Researcher: What is the target, and where does the antibody sit on it?

Modeller: It is a winged helix-turn-helix domain-containing protein from Eubacteriales. The site spans helices near both ends of its sequence, a loop after the first helix, and the C-terminal tail. The structures and outcomes discussed here are a model's predictions, plausible but unconfirmed by experiment.

Researcher: The target sequence is MLNNNDYIILSSVRDKDNNLGLCKARGMTIDSLVDKSKLSTSTVRRSIKKLLDREFIDYGVRQINKNTFYVTEKGLMELKSVSKIIKIKGDNL

The starting antibody Fv is VH: QVQLQQPGAEVVKPGASVRLSCKASGYTFTSFLINWVKQRPGQGLEWIGNIYPGDGGTNHNEKFKSKATLTADTSSSTAYMQLSSLTSDDSAVYYCARSLLVLTPFDYWGQGTTLTVSS VL: DVQMTQSPASLSVSVGETVTITCRASENVYEPVAWYQQKQGKSPQLLVYAADFLAAGVPSRFSGSGSGTQYSLKINSLQSEDFGSYYCQHGLILPYTFGSGTKLEIK

Co-folded model of the target and the binder:
């Protein structure tokens, strides 16, 4: 299961219009994700690896020698699905 | 029954610090975030930040990053918010509220602590 | 930061009426939107989450809807216990922000 930093980073992948970055042409670099998420570079890199492994993000069009990342349809479905899980075993609701 | 217990009132002097508490019961304290929310009289709600007691990780609204320090004591299942350099603008009701993850709503709220900053 | 523009700011209505409260986000928030009810002198309580899911124990006369930047809370056949303040909240991006609130009063 992803942790809160992973979800912060996944939801921070935005395009130039500040919409969730759902297309390859509008991916974000790691530097931009660090700025957007307010998390450390090492935290962002670790989360990017997890998100790639789970196919929630993928590589976008490169920005002059820098990889970019965008949110896949699978990643969007994960964000929507997780937002509906408000309790765990033992809750009365 | 999930409960978040907060003291009803605190009165403090300008320039001082205060530590507000939020004692959790009825669920696994380390598995949920505790969020802090400010409400000034007759006004809306402002998110201050949260803490994940499982690892002590925090997130802050930038507006409150220098004002509020968030901690948790897992042995007593209690979250704390310390507010520093108090002014009259800090007079408000402060709520704690739990959520499962950063993407999920605040499903249980404490009763709130009314903080009054006066000389 | 995402701005949540909530309308109306207040309503004066009778028991039995149907009301709709709206919340417009300054950017797409992709449906993690919650609605809270706050009765006078009490803490907020969750009504709706993920735009249209009803929290446990909430009467079915409450419903949420919306996507993108537009979200609504509807109360059918308003009851006397429904008077109070209502707030929307987005939950996808930090910092979370709330709408300015809608005060629902008995006429």
């Amino acid at each position: 299961m992803l942790n809160n930093n992973d979800y912060i980073i996944l939801s921070s992948v935005r395009d130039k219009d500040n919409n969730l970055g759902l297309c390859k042409a509008r991916g974000m670099t790691i530097d931009s994700l660090v700025d957007k998420s307010k998390l450390s570079t090492s935290t962002v890199r670790r989360s990017i690896k997890k998100l790639l492994d789970r196919e929630f993000i993928d590589y976008g069009v490169r920005q002059i020698n820098k990889n970019t990342f965008y949110v896949t349809e699978k990643g969007l479905m994960e964000l929507k699905s997780v937002s509906k899980i408000i309790k765990i075993k033992g809750d009365n609701l | 029954q999930v409960q978040l217990q907060q003291p009803g009132a605190e009165v403090v002097k300008p320039g001082a610090s205060v530590r507000l508490s939020c004692k959790a019961s009825g669920y696994t304290f380390t598995s949920f975030l505790i969020n802090w929310v400010k409400q000034r009289p007759g006004q809306g709600l402002e998110w201050i930040g949260n803490i994940y007691p499982g690892d002590g990780g925090t997130n802050h609204n930038e507006k409150f990053k220098s004002k509020a320090t968030l901690t948790a004591d897992t042995s007593s299942s209690t979250a704390y918010m310390q507010l520093s350099s108090l002014t009259s603008d800090d007079s408000a009701v402060y709520y704690c509220a739990r959520s499962l993850l950063v993407l999920t709503p605040f499903d249980y709220w404490g009763q709130g602590t009314t903080l009054t900053v006066s000389s | 930061d995402v701005q949540m523009t909530q309308s109306p700011a207040s309503l004066s209505v009778s028991v039995g009426e149907t009301v709709t409260i709206t919340c417009r986000a300054s950017e797409n928030v992709y449906e993690p939107v919650a609605w809270y009810q706050q009765k006078q002198g009490k803490s907020p309580q969750l009504l709706v989450y993920a735009a249209d899911f009803l929290a446990a124990g909430v009467p079915s006369r409450f419903s949420g809807s919306g996507s993108g930047t537009q979200y609504s809370l509807k109360i059918n056949s308003l009851q006397s216990e429904d008077f109070g303040s209502y707030y929307c909240q987005h939950g996808l991006i930090l910092p979370y922000t709330f709408g300015s609130g809608t005060k629902l009063e008995i006429k």

Numbering runs sequentially along each chain. HC and LC mark the antibody's heavy and light chains, and unmarked residues are the target's. What does HC F32Y + LC I93L do?

Modeller: Computed binding goes up. In CDR-H1, HC Tyr32 keeps phenylalanine's contacts with Lys87 and Ile88 and adds hydrogen bonds to Asp91 and the Ile88 backbone, although HC Arg98 loses its salt bridge to Asp91. In CDR-L3, LC Leu93 reaches Ser11 as well as Arg14. This round cannot divide the credit, and both mutations enter the working design.

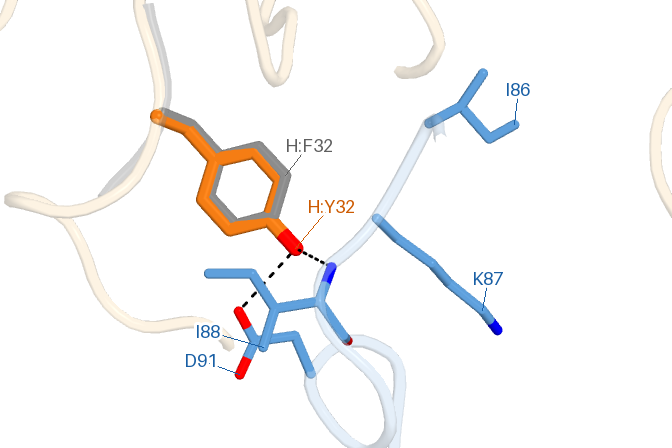
HC F32Y beside Lys87, Ile88 and Asp91, with the old side chain gray, the new one orange and target residues blue. Only one of the repeated predictions is pictured each time, with dashes for its possible hydrogen bonds; the description keeps to bonds found in a majority of the models.

Researcher: What about HC P105K, in CDR-H3?

Modeller: It is predicted to be very harmful. HC Pro105 rests against Ile86, whereas with lysine the complex cannot be placed reliably. A flexible, charged side chain may suit that hydrophobic neighbour poorly.

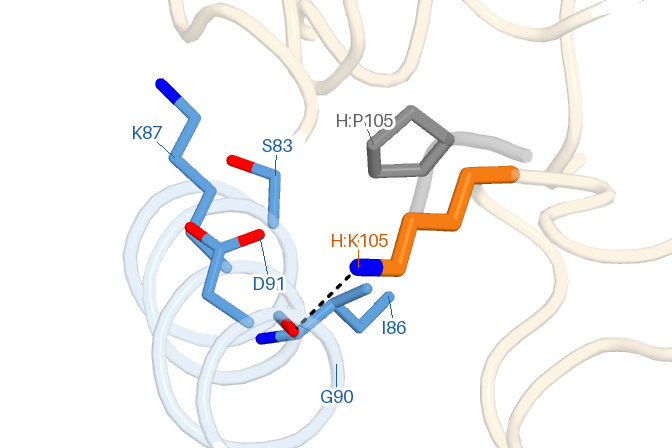
HC P105K near Ser83, Ile86 and Lys87.

Researcher: And HC P105V?

Modeller: Computed binding drops sharply, again with no trustworthy arrangement. Valine is hydrophobic, so charge cannot explain both results. Proline's ring probably shapes the loop as well as touching Ile86, and it stays.

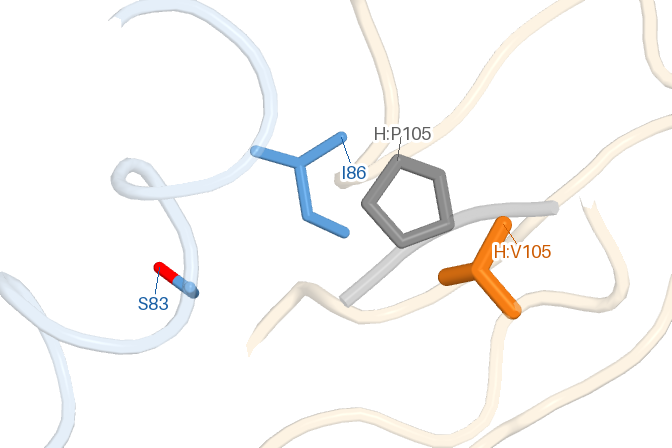
HC P105V near Ser83 and Ile86.

Researcher: What follows from HC L101I, in the same loop?

Modeller: It is predicted to be harmless but no help. Isoleucine sits closer to Asn4, Tyr7 and Val82, which leucine only grazes. Meanwhile CDR-L1 trades its Leu20 contacts for Lys16 and Arg14, perhaps cancelling any gain. Leucine remains.

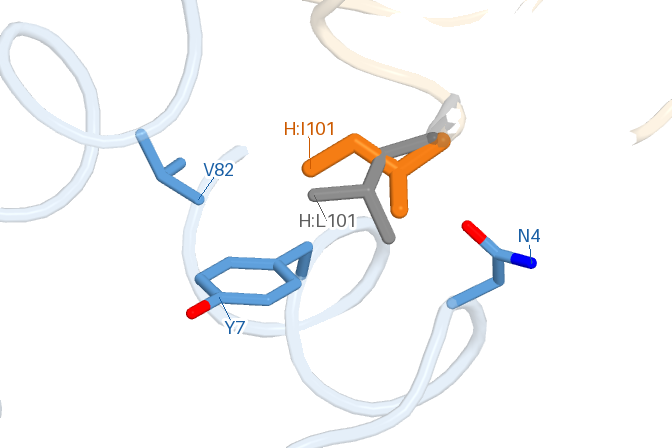
HC L101I among Asn4, Tyr7 and Val82.

Researcher: How does LC P32F fare, in CDR-L1?

Modeller: It is predicted to be helpful. Proline meets only Ser83, while phenylalanine also covers Leu79 and Lys80. The larger ring plausibly buries more of this helix's nonpolar surface, outweighing small losses elsewhere. It joins the working design.

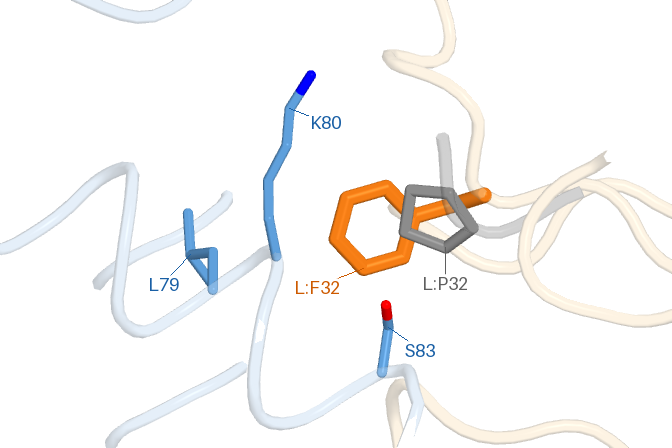
LC P32F against Leu79, Lys80 and Ser83.

Researcher: What about LC Y30L + L92I?

Modeller: Computed binding goes down. In CDR-L1, LC Leu30 keeps touching Leu20 and reaches Leu76, but lacks tyrosine's hydrogen bond to the Leu20 backbone. In CDR-L3, LC Ile92 holds Ser11 as leucine does. The salt bridge from LC Glu31 to Lys80 also disappears. Neither mutation is kept.

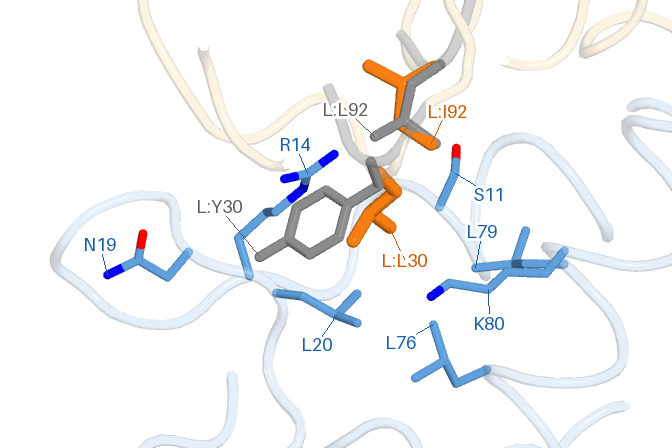
LC Y30L + L92I near Ser11, Leu20 and Leu76.

Researcher: And HC T104A + Y108S, both in CDR-H3?

Modeller: The pair is predicted to be harmful. HC Ala104 gives up threonine's contact with Ser83 and merely brushes Ile85, while HC Ser108 loses tyrosine's faint touch on Asn92. Shrinking either could loosen the fit, so the cause is unresolved.

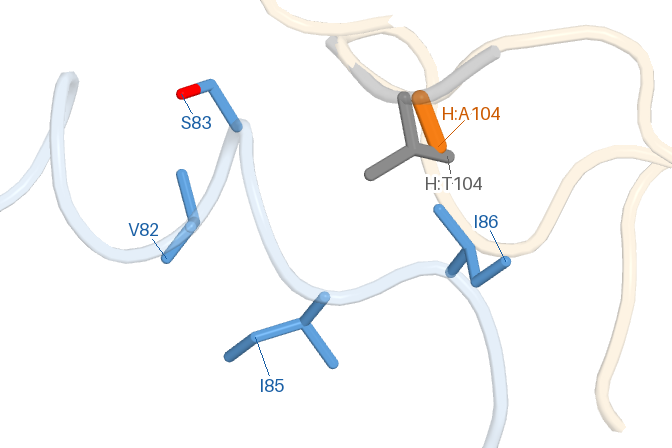
HC T104A near Ser83 and Ile85.

Researcher: What does HC G57N + LC E27A bring?

Modeller: A rise in computed binding. In CDR-H2, HC Asn57 hydrogen-bonds to Asn5, where glycine makes no lasting contact. In CDR-L1, LC Ala27 lies against Asn18, surrendering glutamate's hydrogen bond there and its salt bridge to Arg14. The LC Asn28 backbone now bonds to Asn19, and LC Leu92 reaches Leu20. Either mutation could be responsible, and both are carried forward.

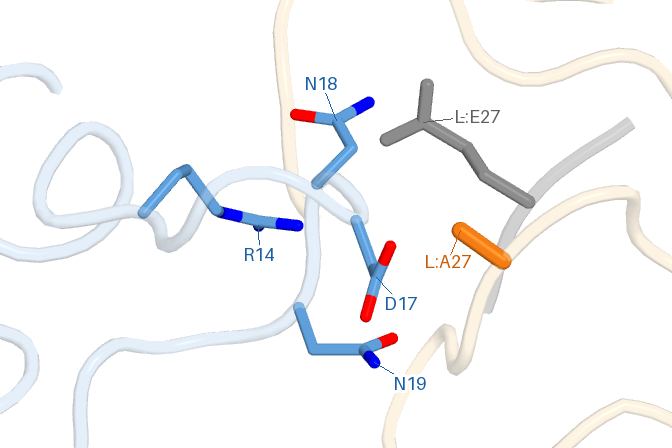
LC E27A beside Arg14, Asn18 and Asn19.

Researcher: What about LC F53N, in CDR-L2?

Modeller: It is predicted to be neutral. The ring lies along Lys84, which asparagine hardly reaches, while HC Val2 and HC Arg98 pick up Asn92. The ring seems dispensable, but the working design is unchanged.

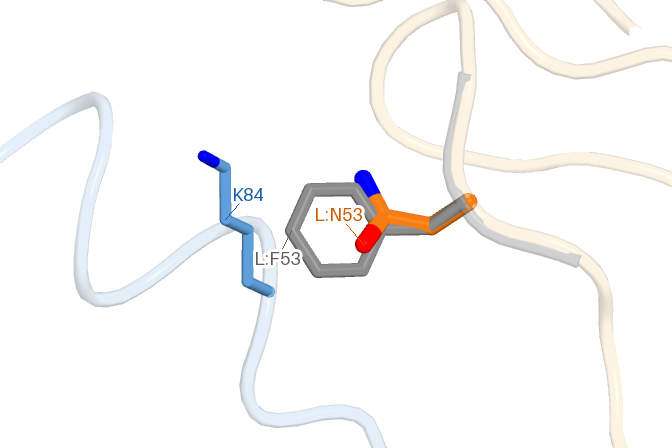
LC F53N next to Lys84.

Researcher: How does LC Y30L + L92I do on this working design?

Modeller: Computed binding falls here too. LC Leu30 again gains Leu76 but loses the bond to Leu20. LC Ile92 keeps its backbone hydrogen bond to Ser11, without leucine's snug fit against Ser11, Leu20 and Leu79. Branching near the backbone may shorten its reach.

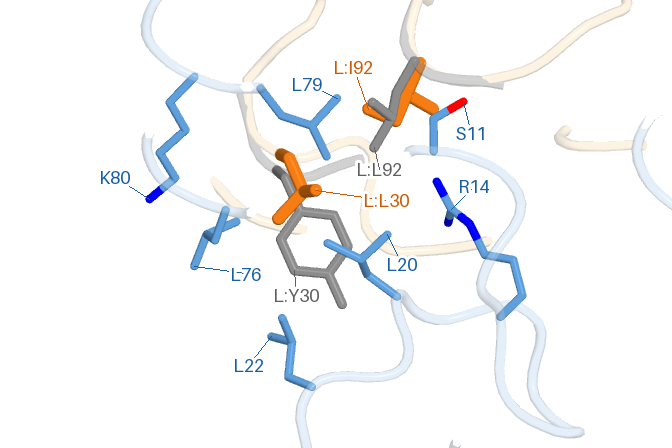
LC Y30L + L92I near Ser11, Leu20, Leu76 and Leu79.

Researcher: And HC G26M, in CDR-H1?

Modeller: Computed binding stays about level. Glycine only skims Asn92 and methionine finds no stable partner, suggesting a peripheral position. It is not adopted.

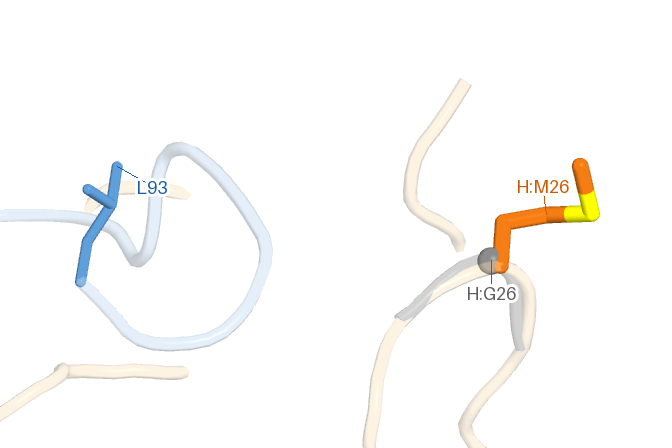
HC G26M near the target's Leu93.

Researcher: What happens with LC Y30L + F53N?

Modeller: The combination is predicted to be harmful. LC Leu30 reaches Leu76 without the Leu20 hydrogen bond, LC Asn53 scarcely meets Lys84, and HC Asn57 lets go of Asn5. Since LC F53N alone is neutral, suspicion falls on LC Y30L.

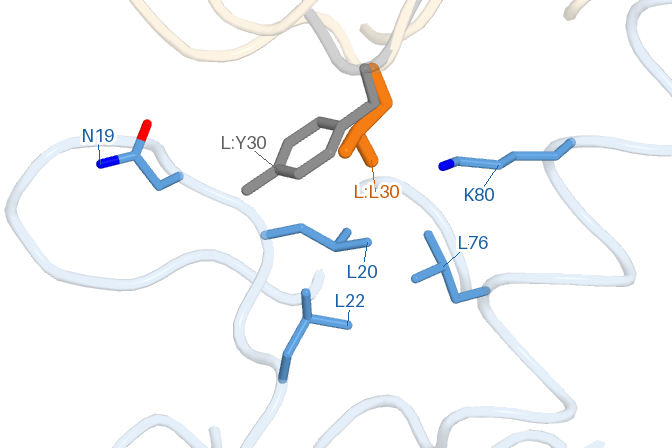
LC Y30L near Asn19, Leu20 and Leu76.

Researcher: And LC Y30L by itself?

Modeller: Computed binding goes down, so this mutation alone is enough. The same exchange at Leu20 and Leu76 appears, while HC Leu103 leaves Leu79, HC Thr104 leaves Ser83, and the Lys80 salt bridge breaks. Tyrosine's hydroxyl may anchor the antibody in a way that extra hydrophobic contact cannot.

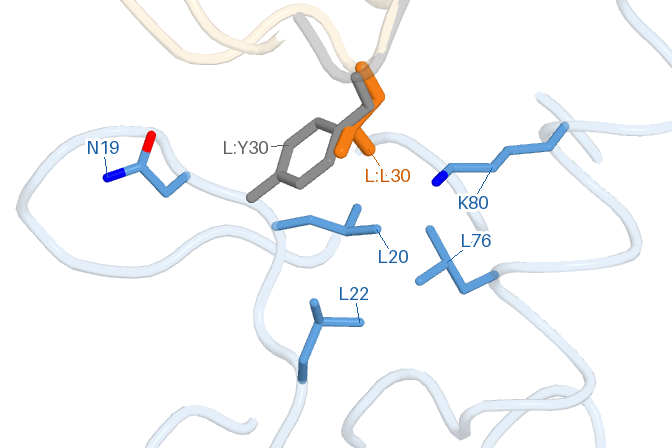
LC Y30L with Leu20, Leu76 and Lys80.

Researcher: What about HC L100Y + L103W, in CDR-H3?

Modeller: It is predicted to be severely harmful, leaving no dependable model of the complex. HC Leu100 normally lies along Ile85 through Ile88, and HC Leu103 against Tyr7 and Leu79. Aromatic rings may be too bulky at either position or both.

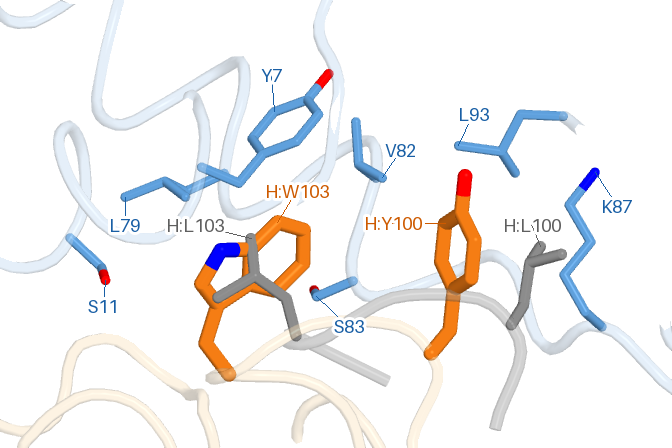
HC L100Y + L103W near Tyr7, Leu79 and Lys87.

Researcher: And HC L100I + T104S?

Modeller: Computed binding declines. HC Ile100 touches the same tail residues as leucine, and HC Ser104 swaps threonine's Ser83 contact for a hydrogen bond to the Ile85 backbone. HC Leu103 loses Leu79, and LC Phe32 loses Lys80. Looser packing may outweigh the new bond, but neither mutation can be singled out.

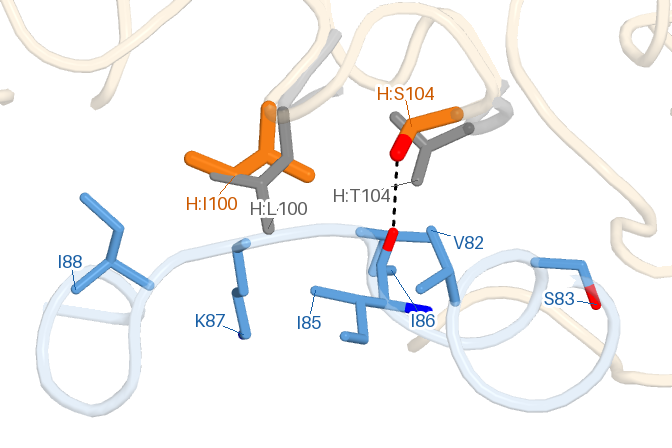
HC L100I + T104S beside Ser83, Ile85 and Ile88.

Researcher: How about HC R98K + LC L94R?

Modeller: These are predicted to be harmful together. At the base of CDR-H3, arginine grazes Lys87, and lysine grazes Ile86 and the target's Leu93. In CDR-L3, LC Arg94 abandons leucine's contact with Ile8 and hydrogen-bonds to the Ser37 backbone. Uncovering hydrophobic Ile8 is a plausible cost, though not isolated.

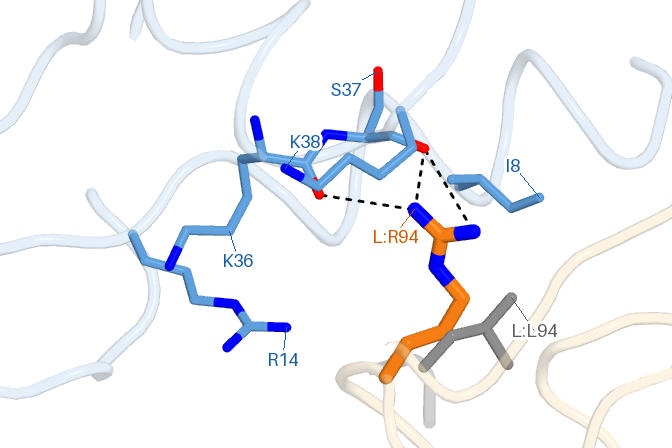
LC L94R near Ile8 and Ser37.

Researcher: What does the reversion HC Y32F do?

Modeller: Computed binding goes down. Without the hydroxyl, the bonds to Asp91 and the Ile88 backbone vanish, and the ring no longer holds the tail. HC Leu100 also loses Ile86 and Lys87. Tyrosine therefore contributes in its own right, probably by pinning the tail, and it stays.

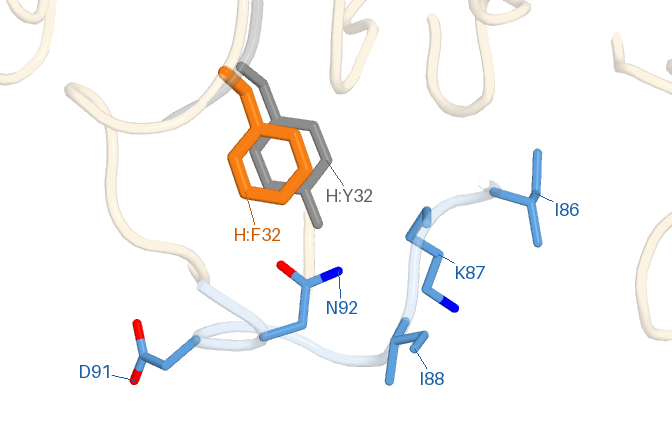
HC Y32F beside Lys87, Ile88 and Asp91.

Researcher: Which design is best overall?

Modeller: The one carrying HC F32Y + G57N and LC E27A + P32F + I93L. Its computed binding is far above the start's, with a confidently predicted interface. Its sequence is VH: QVQLQQPGAEVVKPGASVRLSCKASGYTFTSYLINWVKQRPGQGLEWIGNIYPGDGNTNHNEKFKSKATLTADTSSSTAYMQLSSLTSDDSAVYYCARSLLVLTPFDYWGQGTTLTVSS VL: DVQMTQSPASLSVSVGETVTITCRASANVYEFVAWYQQKQGKSPQLLVYAADFLAAGVPSRFSGSGSGTQYSLKINSLQSEDFGSYYCQHGLLLPYTFGSGTKLEIK

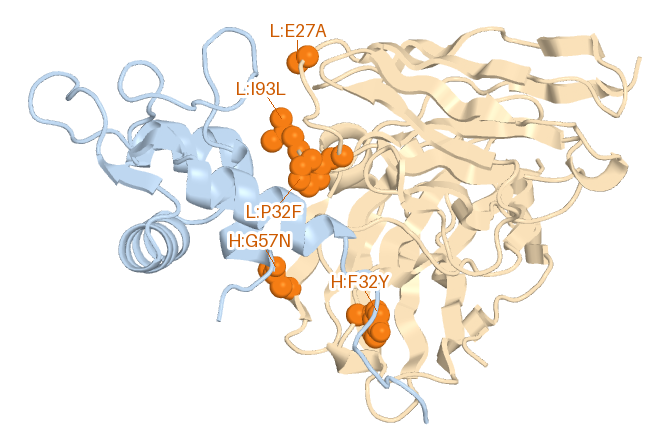
The final complex, with the target pale blue, the antibody pale orange and side chains that differ from the start as orange spheres.

Researcher: So what does this target want from a binder?

Modeller: The predictions favor hydrophobic cover on the helices, flanked by hydrogen bonds to the loops. Tyrosine suits HC position 32, bonding to Ile88 and Asp91, and LC position 30, bonding to Leu20. Phenylalanine suits LC position 32, over Leu79, Lys80 and Ser83, and proline suits HC position 105, against Ile86. Less certainly, since they change only in pairs, the predictions favor keeping HC Leu100 along the tail, HC Leu103 by Tyr7 and Leu79, HC Thr104 on Ser83, LC Leu92 by Ser11 and LC Leu94 on Ile8. They argue against replacing that proline, removing either tyrosine's hydroxyl, or putting bulky aromatics at HC positions 100 and 103 together.